# Reading a minibinder's interface with a universal stress protein

The starting design is a 94-residue minibinder directed at a universal stress protein from Roseimicrobium. All structures and binding outcomes described here come from computer prediction, not from measurement.

Target sequence: MSTILVPVDFSDISSKVVETAASLAEARGDEITLLHVALPDPAFVGFEAGPVVVQEAVERDFKEDHEKLEKIRSDLASRGLAAGYLHFEGSTAEVILREARHVHAGLIVMGSHGHGALYHLLVGSVTDAVLRKTTCPVLVVPYTMLPKAA

Starting binder sequence: GLEELFDEYGGEIEVDLEDADEKNDVYISVSYDDDDDDDDDIYFEVKVYDGGDIEQEWALYFNSDDDDDETRDNVKEIFLVLIKIAKKKLRKRQ

Structure prediction before any mutation:
Amino acid sequence: MSTILVPVDFSDISSKVVETAASLAEARGDEITLLHVALPDPAFVGFEAGPVVVQEAVERDFKEDHEKLEKIRSDLASRGLAAGYLHFEGSTAEVILREARHVHAGLIVMGSHGHGALYHLLVGSVTDAVLRKTTCPVLVVPYTMLPKAA
Amino acid sequence: GLEELFDEYGGEIEVDLEDADEKNDVYISVSYDDDDDDDDDIYFEVKVYDGGDIEQEWALYFNSDDDDDETRDNVKEIFLVLIKIAKKKLRKRQ
Repeated sequence: MSTILVPVDFSDISSKVVETAASLAEARGDEITLLHVALPDPAFVGFEAGPVVVQEAVERDFKEDHEKLEKIRSDLASRGLAAGYLHFEGSTAEVILREARHVHAGLIVMGSHGHGALYHLLVGSVTDAVLRKTTCPVLVVPYTMLPKAA
Repeated sequence: GLEELFDEYGGEIEVDLEDADEKNDVYISVSYDDDDDDDDDIYFEVKVYDGGDIEQEWALYFNSDDDDDETRDNVKEIFLVLIKIAKKKLRKRQ
């Protein structure tokens, strides 16, 4: 049908974002492309920011992010969904907008720190930047301070 | 343009709960906010209430400059699928 682009940052909201995208893809027959954008870190690239321990942490984080992406993709595939992933360094909103065009996304599903259902859910700076420039619909999944009702 | 979709589904929508036992405690609220003097996108907020608590919420945004037939059909289909997902989630809570 079309491609859903799903930016993930591996926070608590990411699992809710991915599940929302999966439910949509199951209902519509869409493909999912996961996207993680690591911020560039000039201080680590040039080894000027600090000790060797900091450099090793950056390398470990990059590998862990790749493993997390593959696990999410594999879980989606086990549900019968067509899923892939992309991993880039760069400006988060810029990369999201660029890759949405490259994969011809029909929908972007992304998270936001929620401020309640009545407040428009527009506080995140990355989400705001994407919404201002996007050429396809964006579904925002807010992180809400849910009561522990069952 | 896309305001026509809002005219059909805007405001608060009482969910048809024929498949559910709890008609008064469960509903879907849909709202539309478009400030005509700004370059703001058009969006739908979908909130699912269960027993007075928000069980799920989403916001579907789209750019008003993308108001063509294909975009409207896509947005409408996504919105209707979200409603279907919300109804399925409400039924499973029982």

The binder's third strand pairs with a target strand, with backbone hydrogen bonds from binder Ala59 to target Val140 and from binder Tyr61 to target Val138. Binder Trp58 and Leu60 rest against target Leu139. Alongside, the binder's second helix lies across target Ser23, Leu24, Arg28, Leu107 and Pro137, while binder Asp33 and Tyr43 reach target His120.

Each mutant is built from the best design so far and compared with it.

## The helix and the paired strand

What does E77Q, in the binder's second helix, do to predicted binding?

Result: Predicted binding is essentially unchanged. Glu77 forms a salt bridge with target Arg28, whereas neutral Gln77 has no lasting target contact. The charge pair appears to contribute little, and the substitution is not kept.

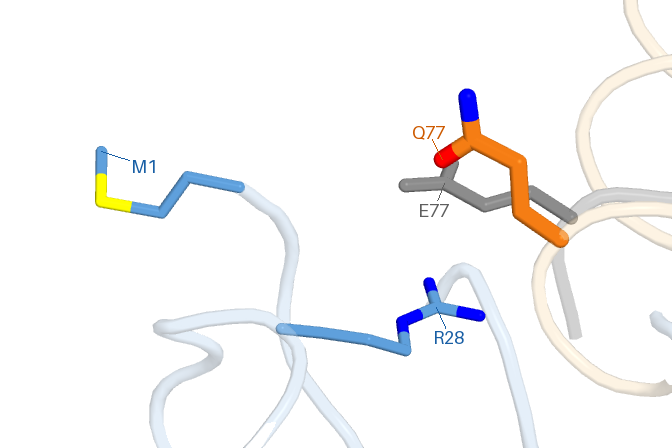
E77Q near target Met1 and Arg28, with the old side chain in gray, the new one in orange and target residues in blue. In every panel, a dashed line is a polar contact in that particular model; some don't hold up in repeat predictions, and the text doesn't count them.

How does L60K, in the third strand, fare?

Result: The mutant is a far poorer predicted binder. Leu60 sits against target Leu139, but with lysine the complex cannot be placed with confidence. Burying a charge against this hydrophobic surface is probably too costly. Leu60 stays.

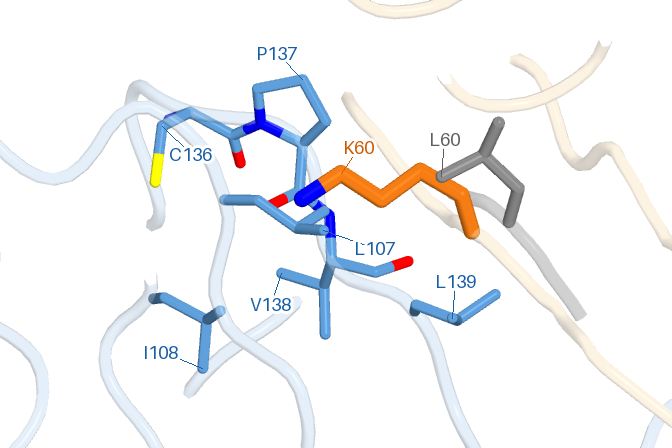
L60K laid onto the earlier design's pose, beside target Leu107, Pro137, Val138 and Leu139.

What happens when L82F puts an aromatic ring in the second helix?

Result: Predicted binding is reduced. Leu82 touches both target Leu24 and Leu139, while Phe82 keeps only Leu139. Binder Val81 gains target Ala27, but binder Val75 loses target Pro137. The ring may be too bulky to let the helix settle as before, and it is dropped.

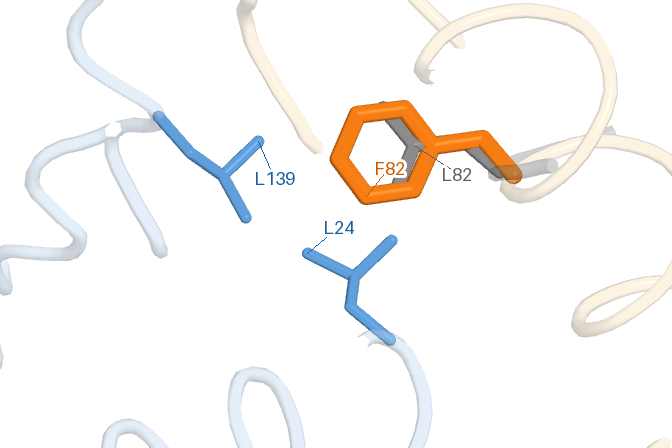
L82F with target Leu24 and Leu139.

## The sheet and its neighbors

Does Y43S, in the second strand, alter predicted binding?

Result: It stays about the same. Tyr43 hydrogen-bonds to target His120, and the short serine makes no consistent contact. That bond seems dispensable, and the starting design remains the best design so far.

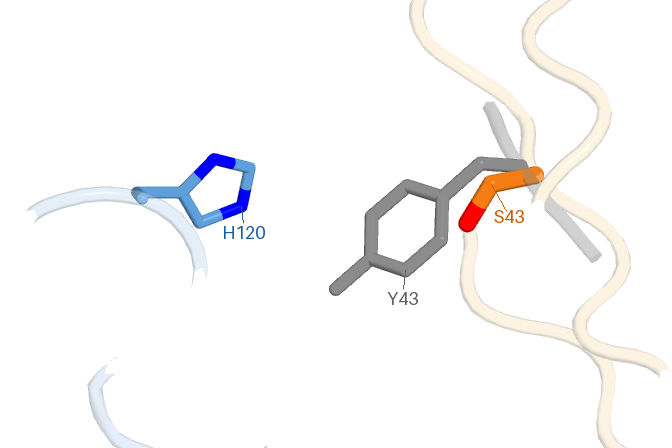
Y43S beside target His120.

What follows from D41L/E45D/E77S, which changes the second strand and second helix together?

Result: Predicted binding is improved, and this mutant becomes the best design so far. Asp41 only grazes target Leu131, whereas Leu41 packs against it, a natural pairing of hydrophobic side chains. Asp45 gives up the faint contact of Glu45 with target Ala117, and Ser77 replaces the salt bridge to target Arg28 with a hydrogen bond. Binder Ile78 also gains target Pro137, and binder Val81 gains target Ala27. This comparison cannot assign the gain to any one substitution.

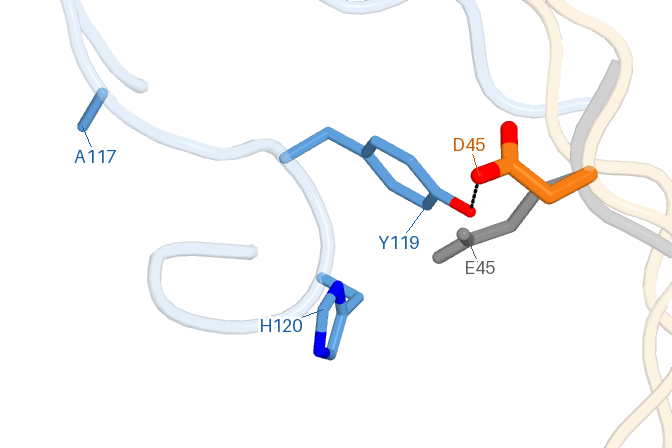
E45D near target Ala117, Tyr119 and His120.

What is the effect of D33L, in the first strand?

Result: There is no appreciable change in predicted binding. In the best design so far, Asp33 no longer holds target His120, and Leu33 finds no stable partner either. A hydrophobic side chain presumably offers little where it has nothing to cover. Asp33 is retained.

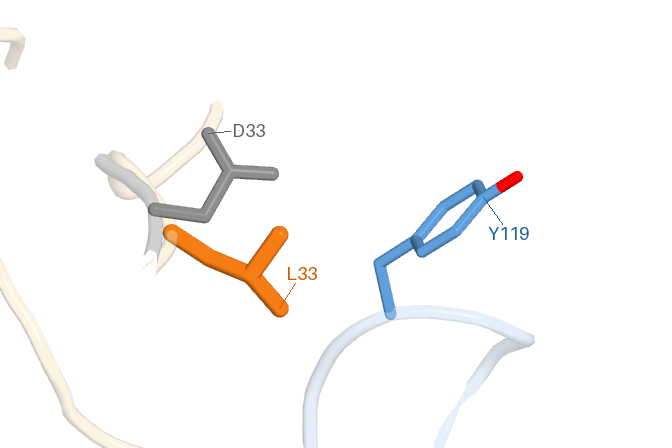
D33L near target Tyr119.

How does A59L, in the third strand, compare?

Result: This is a better predicted binder, and it becomes the best design so far. Both alanine and leucine make the backbone hydrogen bond to target Val140, and neighboring binder Trp58 now hydrogen-bonds to target Thr20. Leucine generally suits a strand better than alanine and may steady the pairing. It adds no clear contact of its own, so the explanation is tentative.

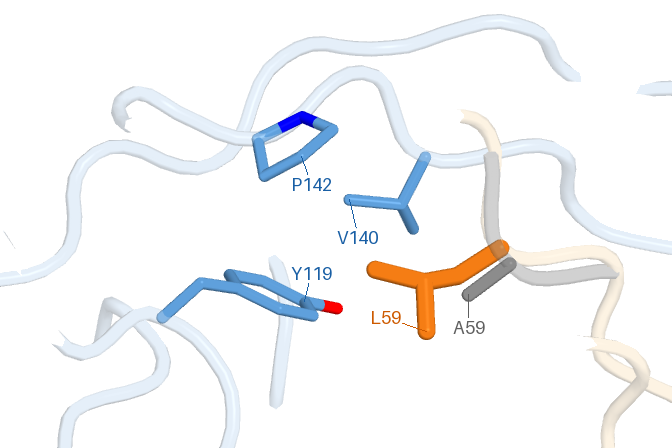
A59L among target Tyr119, Val140 and Pro142.

What does D38N/E57R/L60V do, with changes in a loop and the third strand?

Result: The mutant is a poorer predicted binder and is set aside. Asn38 brushes target Arg132, which Asp38 does not steadily reach. Arg57 keeps the contact with target Pro142, and Val60 keeps the one with target Leu139. However, the binder shifts, losing the hydrogen bonds from its Trp58 to target Thr20 and its Ser77 to target Arg28. Either the shorter valine or the charge reversal could disturb the fit.

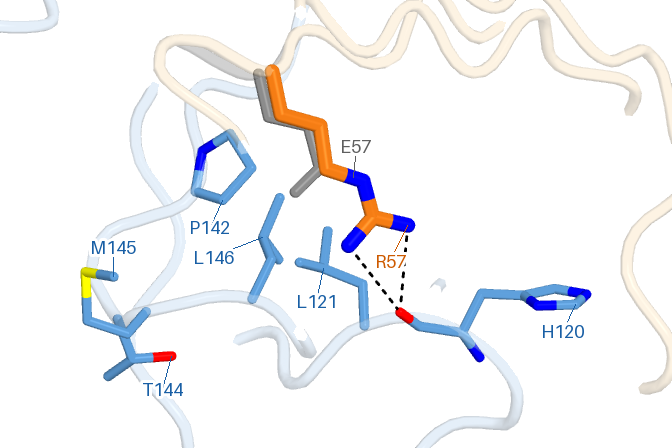
E57R with target His120, Pro142, Thr144 and Met145.

## Hydrophobic contacts across the helix and sheet

How does D38E/L41F/I78V, spanning a loop, the second strand and the second helix, fare?

Result: Predicted binding is reduced, so none of these is kept. Glu38, like Asp38, has no steady partner. Leu41 touches target Leu131 only lightly in the best design so far, while Phe41 packs against both Leu131 and Arg132. Val78 keeps target Leu107 but trades Pro137 for Leu24. Binder Phe62 picks up target Pro137, and binder Leu82 and Ile85 both lose target Leu24. The new contacts may not compensate for this altered helix packing.

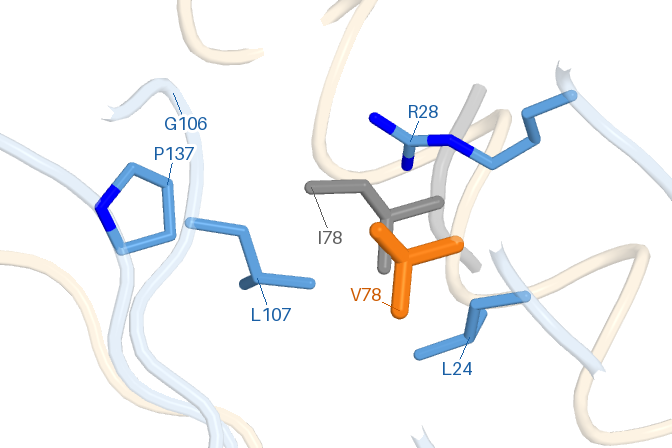
I78V among target Leu24, Arg28, Leu107 and Pro137.

What comes of D37N/V81S/L82Y, in a loop and the second helix?

Result: This combination gives a poorer predicted binder and is discarded. Residue 37 of the binder skims target Arg132 either way. Val81 covers target Leu24, Ala27 and Arg28, but Ser81 keeps only Arg28. Tyr82 loses target Leu139 and scarcely reaches Leu24. Binder Ile85 gains target Ala27, while the binder's Trp58 hydrogen bond and Val75 contact disappear. Hydroxyl groups probably suit this hydrophobic patch poorly, and the ring at 82 may also be a poor fit.

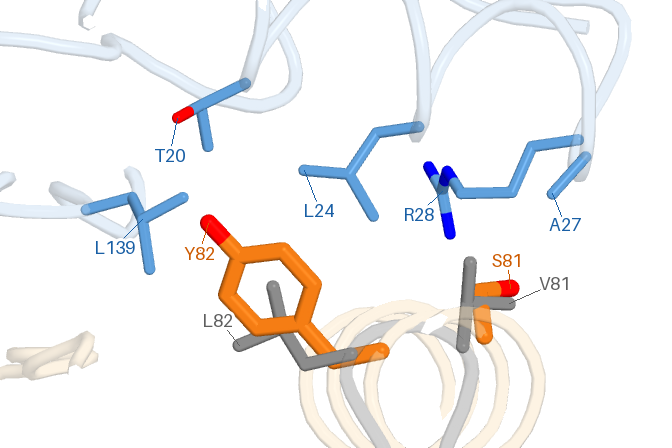
V81S and L82Y facing target Thr20, Leu24, Ala27, Arg28 and Leu139.

What happens with I54F/L59W/V81Q, which places larger side chains in the third strand and second helix?

Result: Predicted binding is reduced, and the mutant is not adopted. Phe54 rests on target Thr144, where Ile54 only grazes Met145. Trp59 keeps the backbone bond and adds packing on target Val140 and Pro142, and Gln81 retains the partners of Val81. Binder Trp58 loses its hydrogen bond to target Thr20, but otherwise the contacts do little to explain the decline.

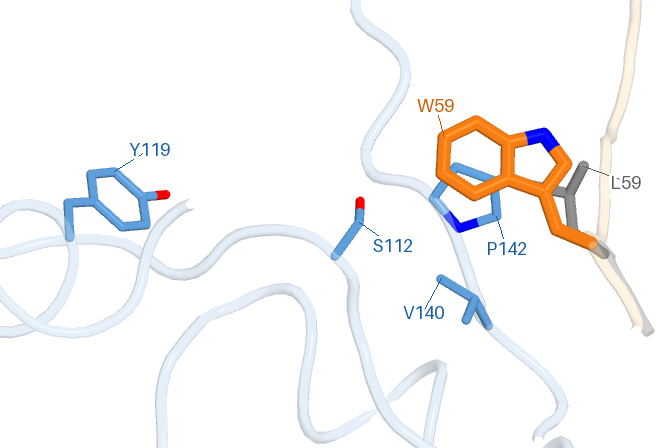
L59W among target Ser112, Tyr119, Val140 and Pro142.

What does L41D, a return to the starting residue in the second strand, show?

Result: The reversion is a poorer predicted binder, so Leu41 stays. Aspartate loses the light contact with target Leu131. The binder also loses the contacts of its Trp58 with target Thr20 through hydrogen bonding, its Tyr61 with target Val140, and its Ile78 with target Pro137. This isolates position 41 and suggests that leucine contributed to the gain from D41L/E45D/E77S.

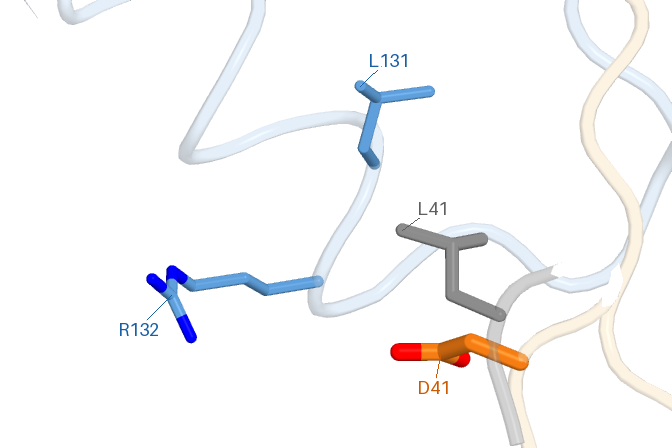
L41D beside target Leu131 and Arg132.

What does I78V do on its own in the second helix?

Result: Predicted binding is about unchanged, and Ile78 is retained. The smaller valine holds target Leu107 but lets go of Pro137, apparently at little cost. The decline with D38E/L41F/I78V therefore probably involves the other substitutions or their combination.

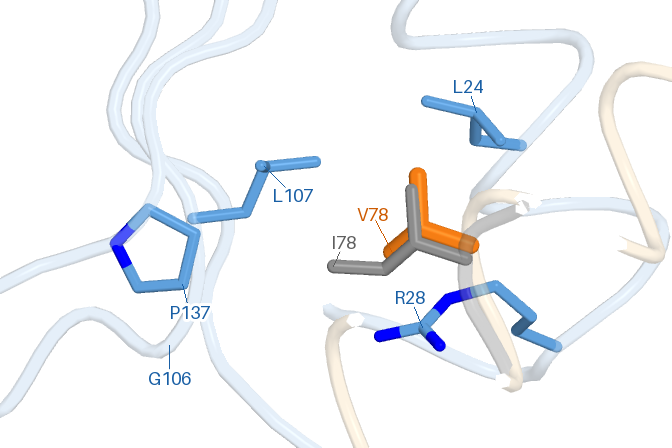
I78V near target Leu24, Gly106, Leu107 and Pro137.

## The strand pairing and the surfaces beside it

How does I54V/E57M/L60M, all within the third strand, compare?

Result: Predicted binding is sharply reduced, and the mutant is dropped. Val54 meets target Leu146 instead of Met145, and Met57 moves from target Pro142 to Leu139. Met60 leaves target Leu139 for Leu131 and makes a backbone bond to Val138. Binder Gln56 now meets target Pro142, while binder Trp58 abandons target Thr20 and Leu139 to pair with Val140. The strand appears to have slipped by a residue, putting its side chains against different partners. No single substitution can be blamed.

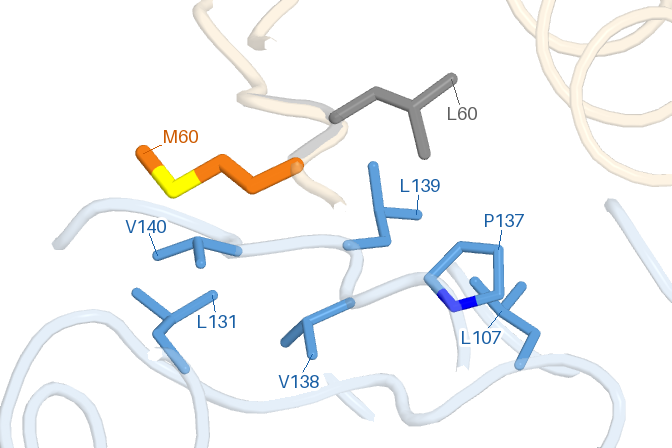
L60M with target Leu131, Pro137, Val138, Leu139 and Val140.

What about L41S, a small neutral residue in the second strand?

Result: Predicted binding is reduced, and leucine is kept. Ser41 loses touch with target Leu131. Binder Tyr61 gains a hydrogen bond to the backbone of that residue but stops packing on target Val140. Since serine and aspartate both fall short, the likely cause is the loss of leucine's hydrophobic bulk rather than charge alone.

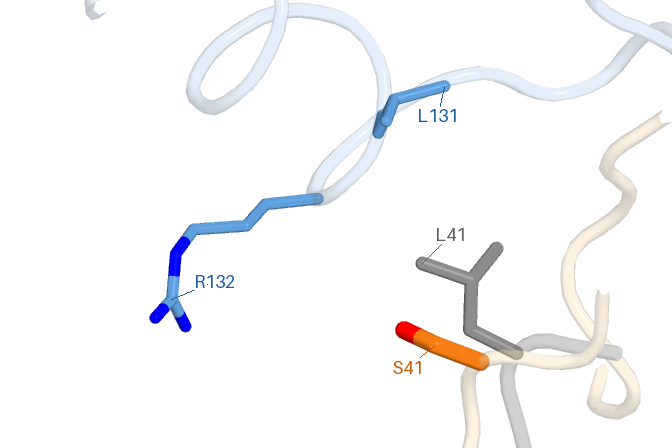
L41S next to target Leu131 and Arg132.

What is the outcome of L59E/D66E/I78L, in the third strand, a loop and the second helix?

Result: The mutant is a poorer predicted binder and is not carried forward. Glu59 keeps the backbone bond to target Val140 and touches Leu121. Glu66 loses the faint contact of Asp66 with target Thr135, while Leu78 adds target Arg28 to its partners. Binder Glu57 leaves target Pro142, and binder Trp58 loses its hydrogen bond. A charge at 59 may sit badly among hydrophobic neighbors, though it is not tested alone.

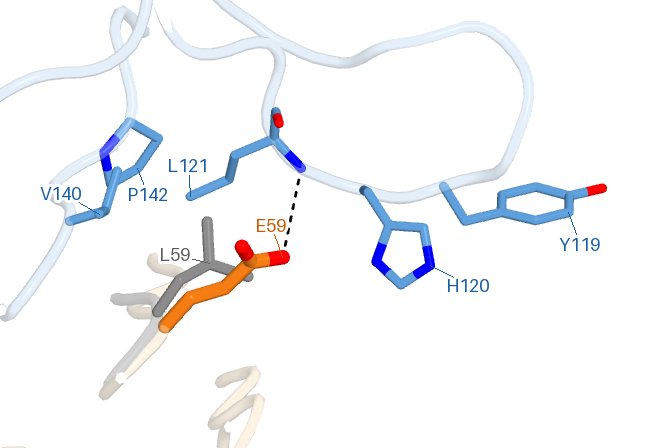
L59E among target Tyr119, Leu121, Val140 and Pro142.

What does L82W, in the second helix, do?

Result: It yields a much poorer predicted binder, so Leu82 remains. Trp82 keeps target Leu24 but exchanges Leu139 for Thr20, and binder Trp58 stops packing on Thr20. The large ring seems to compete for space with Trp58. Together with the phenylalanine and tyrosine mutants, this points to a site that fits leucine better than an aromatic ring.

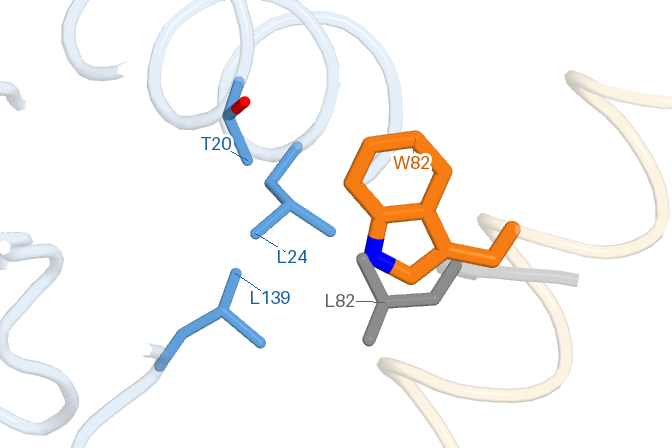
L82W with target Thr20, Leu24 and Leu139.

How does E57V/W58Y/I85Y, in the third strand and second helix, fare?

Result: Predicted binding is greatly reduced, and the substitutions are not kept. Val57 still meets target Pro142. Trp58 hydrogen-bonds to target Thr20 and packs on Thr20 and Leu139, whereas Tyr58 only skims these residues and Val140. Tyr85 keeps target Ser23 but loses the hold of Ile85 on Leu24. Weaker packing at both positions is a plausible cause, but their shares cannot be separated.

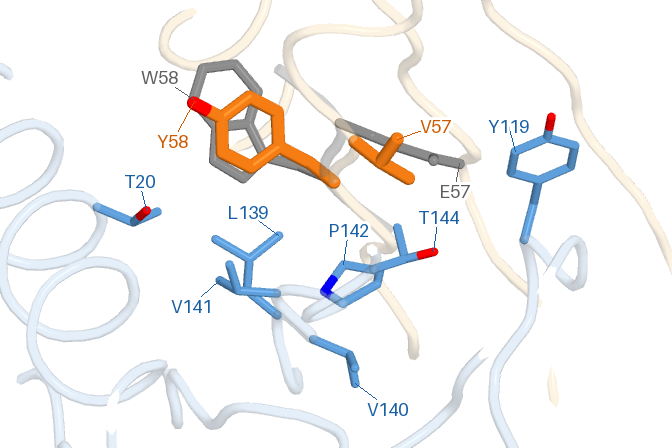
W58Y and E57V near target Thr20, Leu139, Val140 and Pro142.

## The whole interface

The best design overall carries D41L/E45D/A59L/E77S. It is a far better predicted binder than the starting design, and its interface is modelled with confidence.

Final binder sequence: GLEELFDEYGGEIEVDLEDADEKNDVYISVSYDDDDDDDDLIYFDVKVYDGGDIEQEWLLYFNSDDDDDETRDNVKSIFLVLIKIAKKKLRKRQ

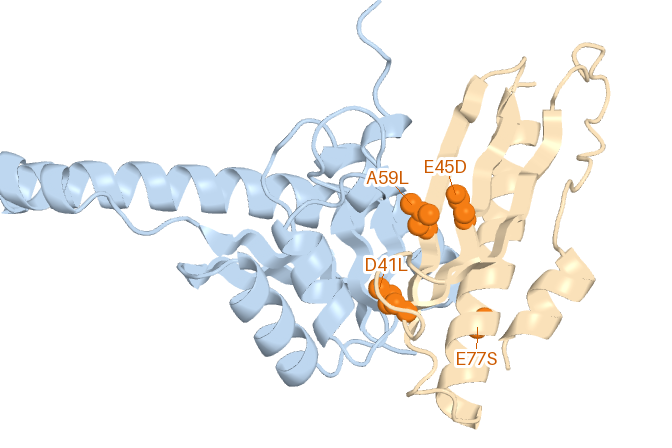
The final complex, with the target in pale blue, the binder in pale orange and side chains that differ from the start as orange spheres.

The predictions favor a binder strand held in register against target Val138 and Val140, through the backbones of binder residues 61 and 59. Leucine is preferred to alanine at 59. The favored designs keep Trp58 against target Thr20 and Leu139, Leu60 against target Leu139, and Tyr61 against target Leu131 and Val140. Nearby, binder position 41 does better with leucine than with a small polar or acidic residue.

On the binder's helix, the predictions favor aliphatic side chains: isoleucine or valine at 78 against target Leu107, and leucine at 82 between target Leu24 and Leu139. Val81 and Ile85 complete the cover over target Leu24, although their replacements are tested only in combination. The salt bridge to target Arg28 and the hydrogen bonds to target His120 appear optional. The changes to avoid are lysine at binder position 60, aromatic rings at 82, and combinations that shift the paired strand or pull Trp58 from its place.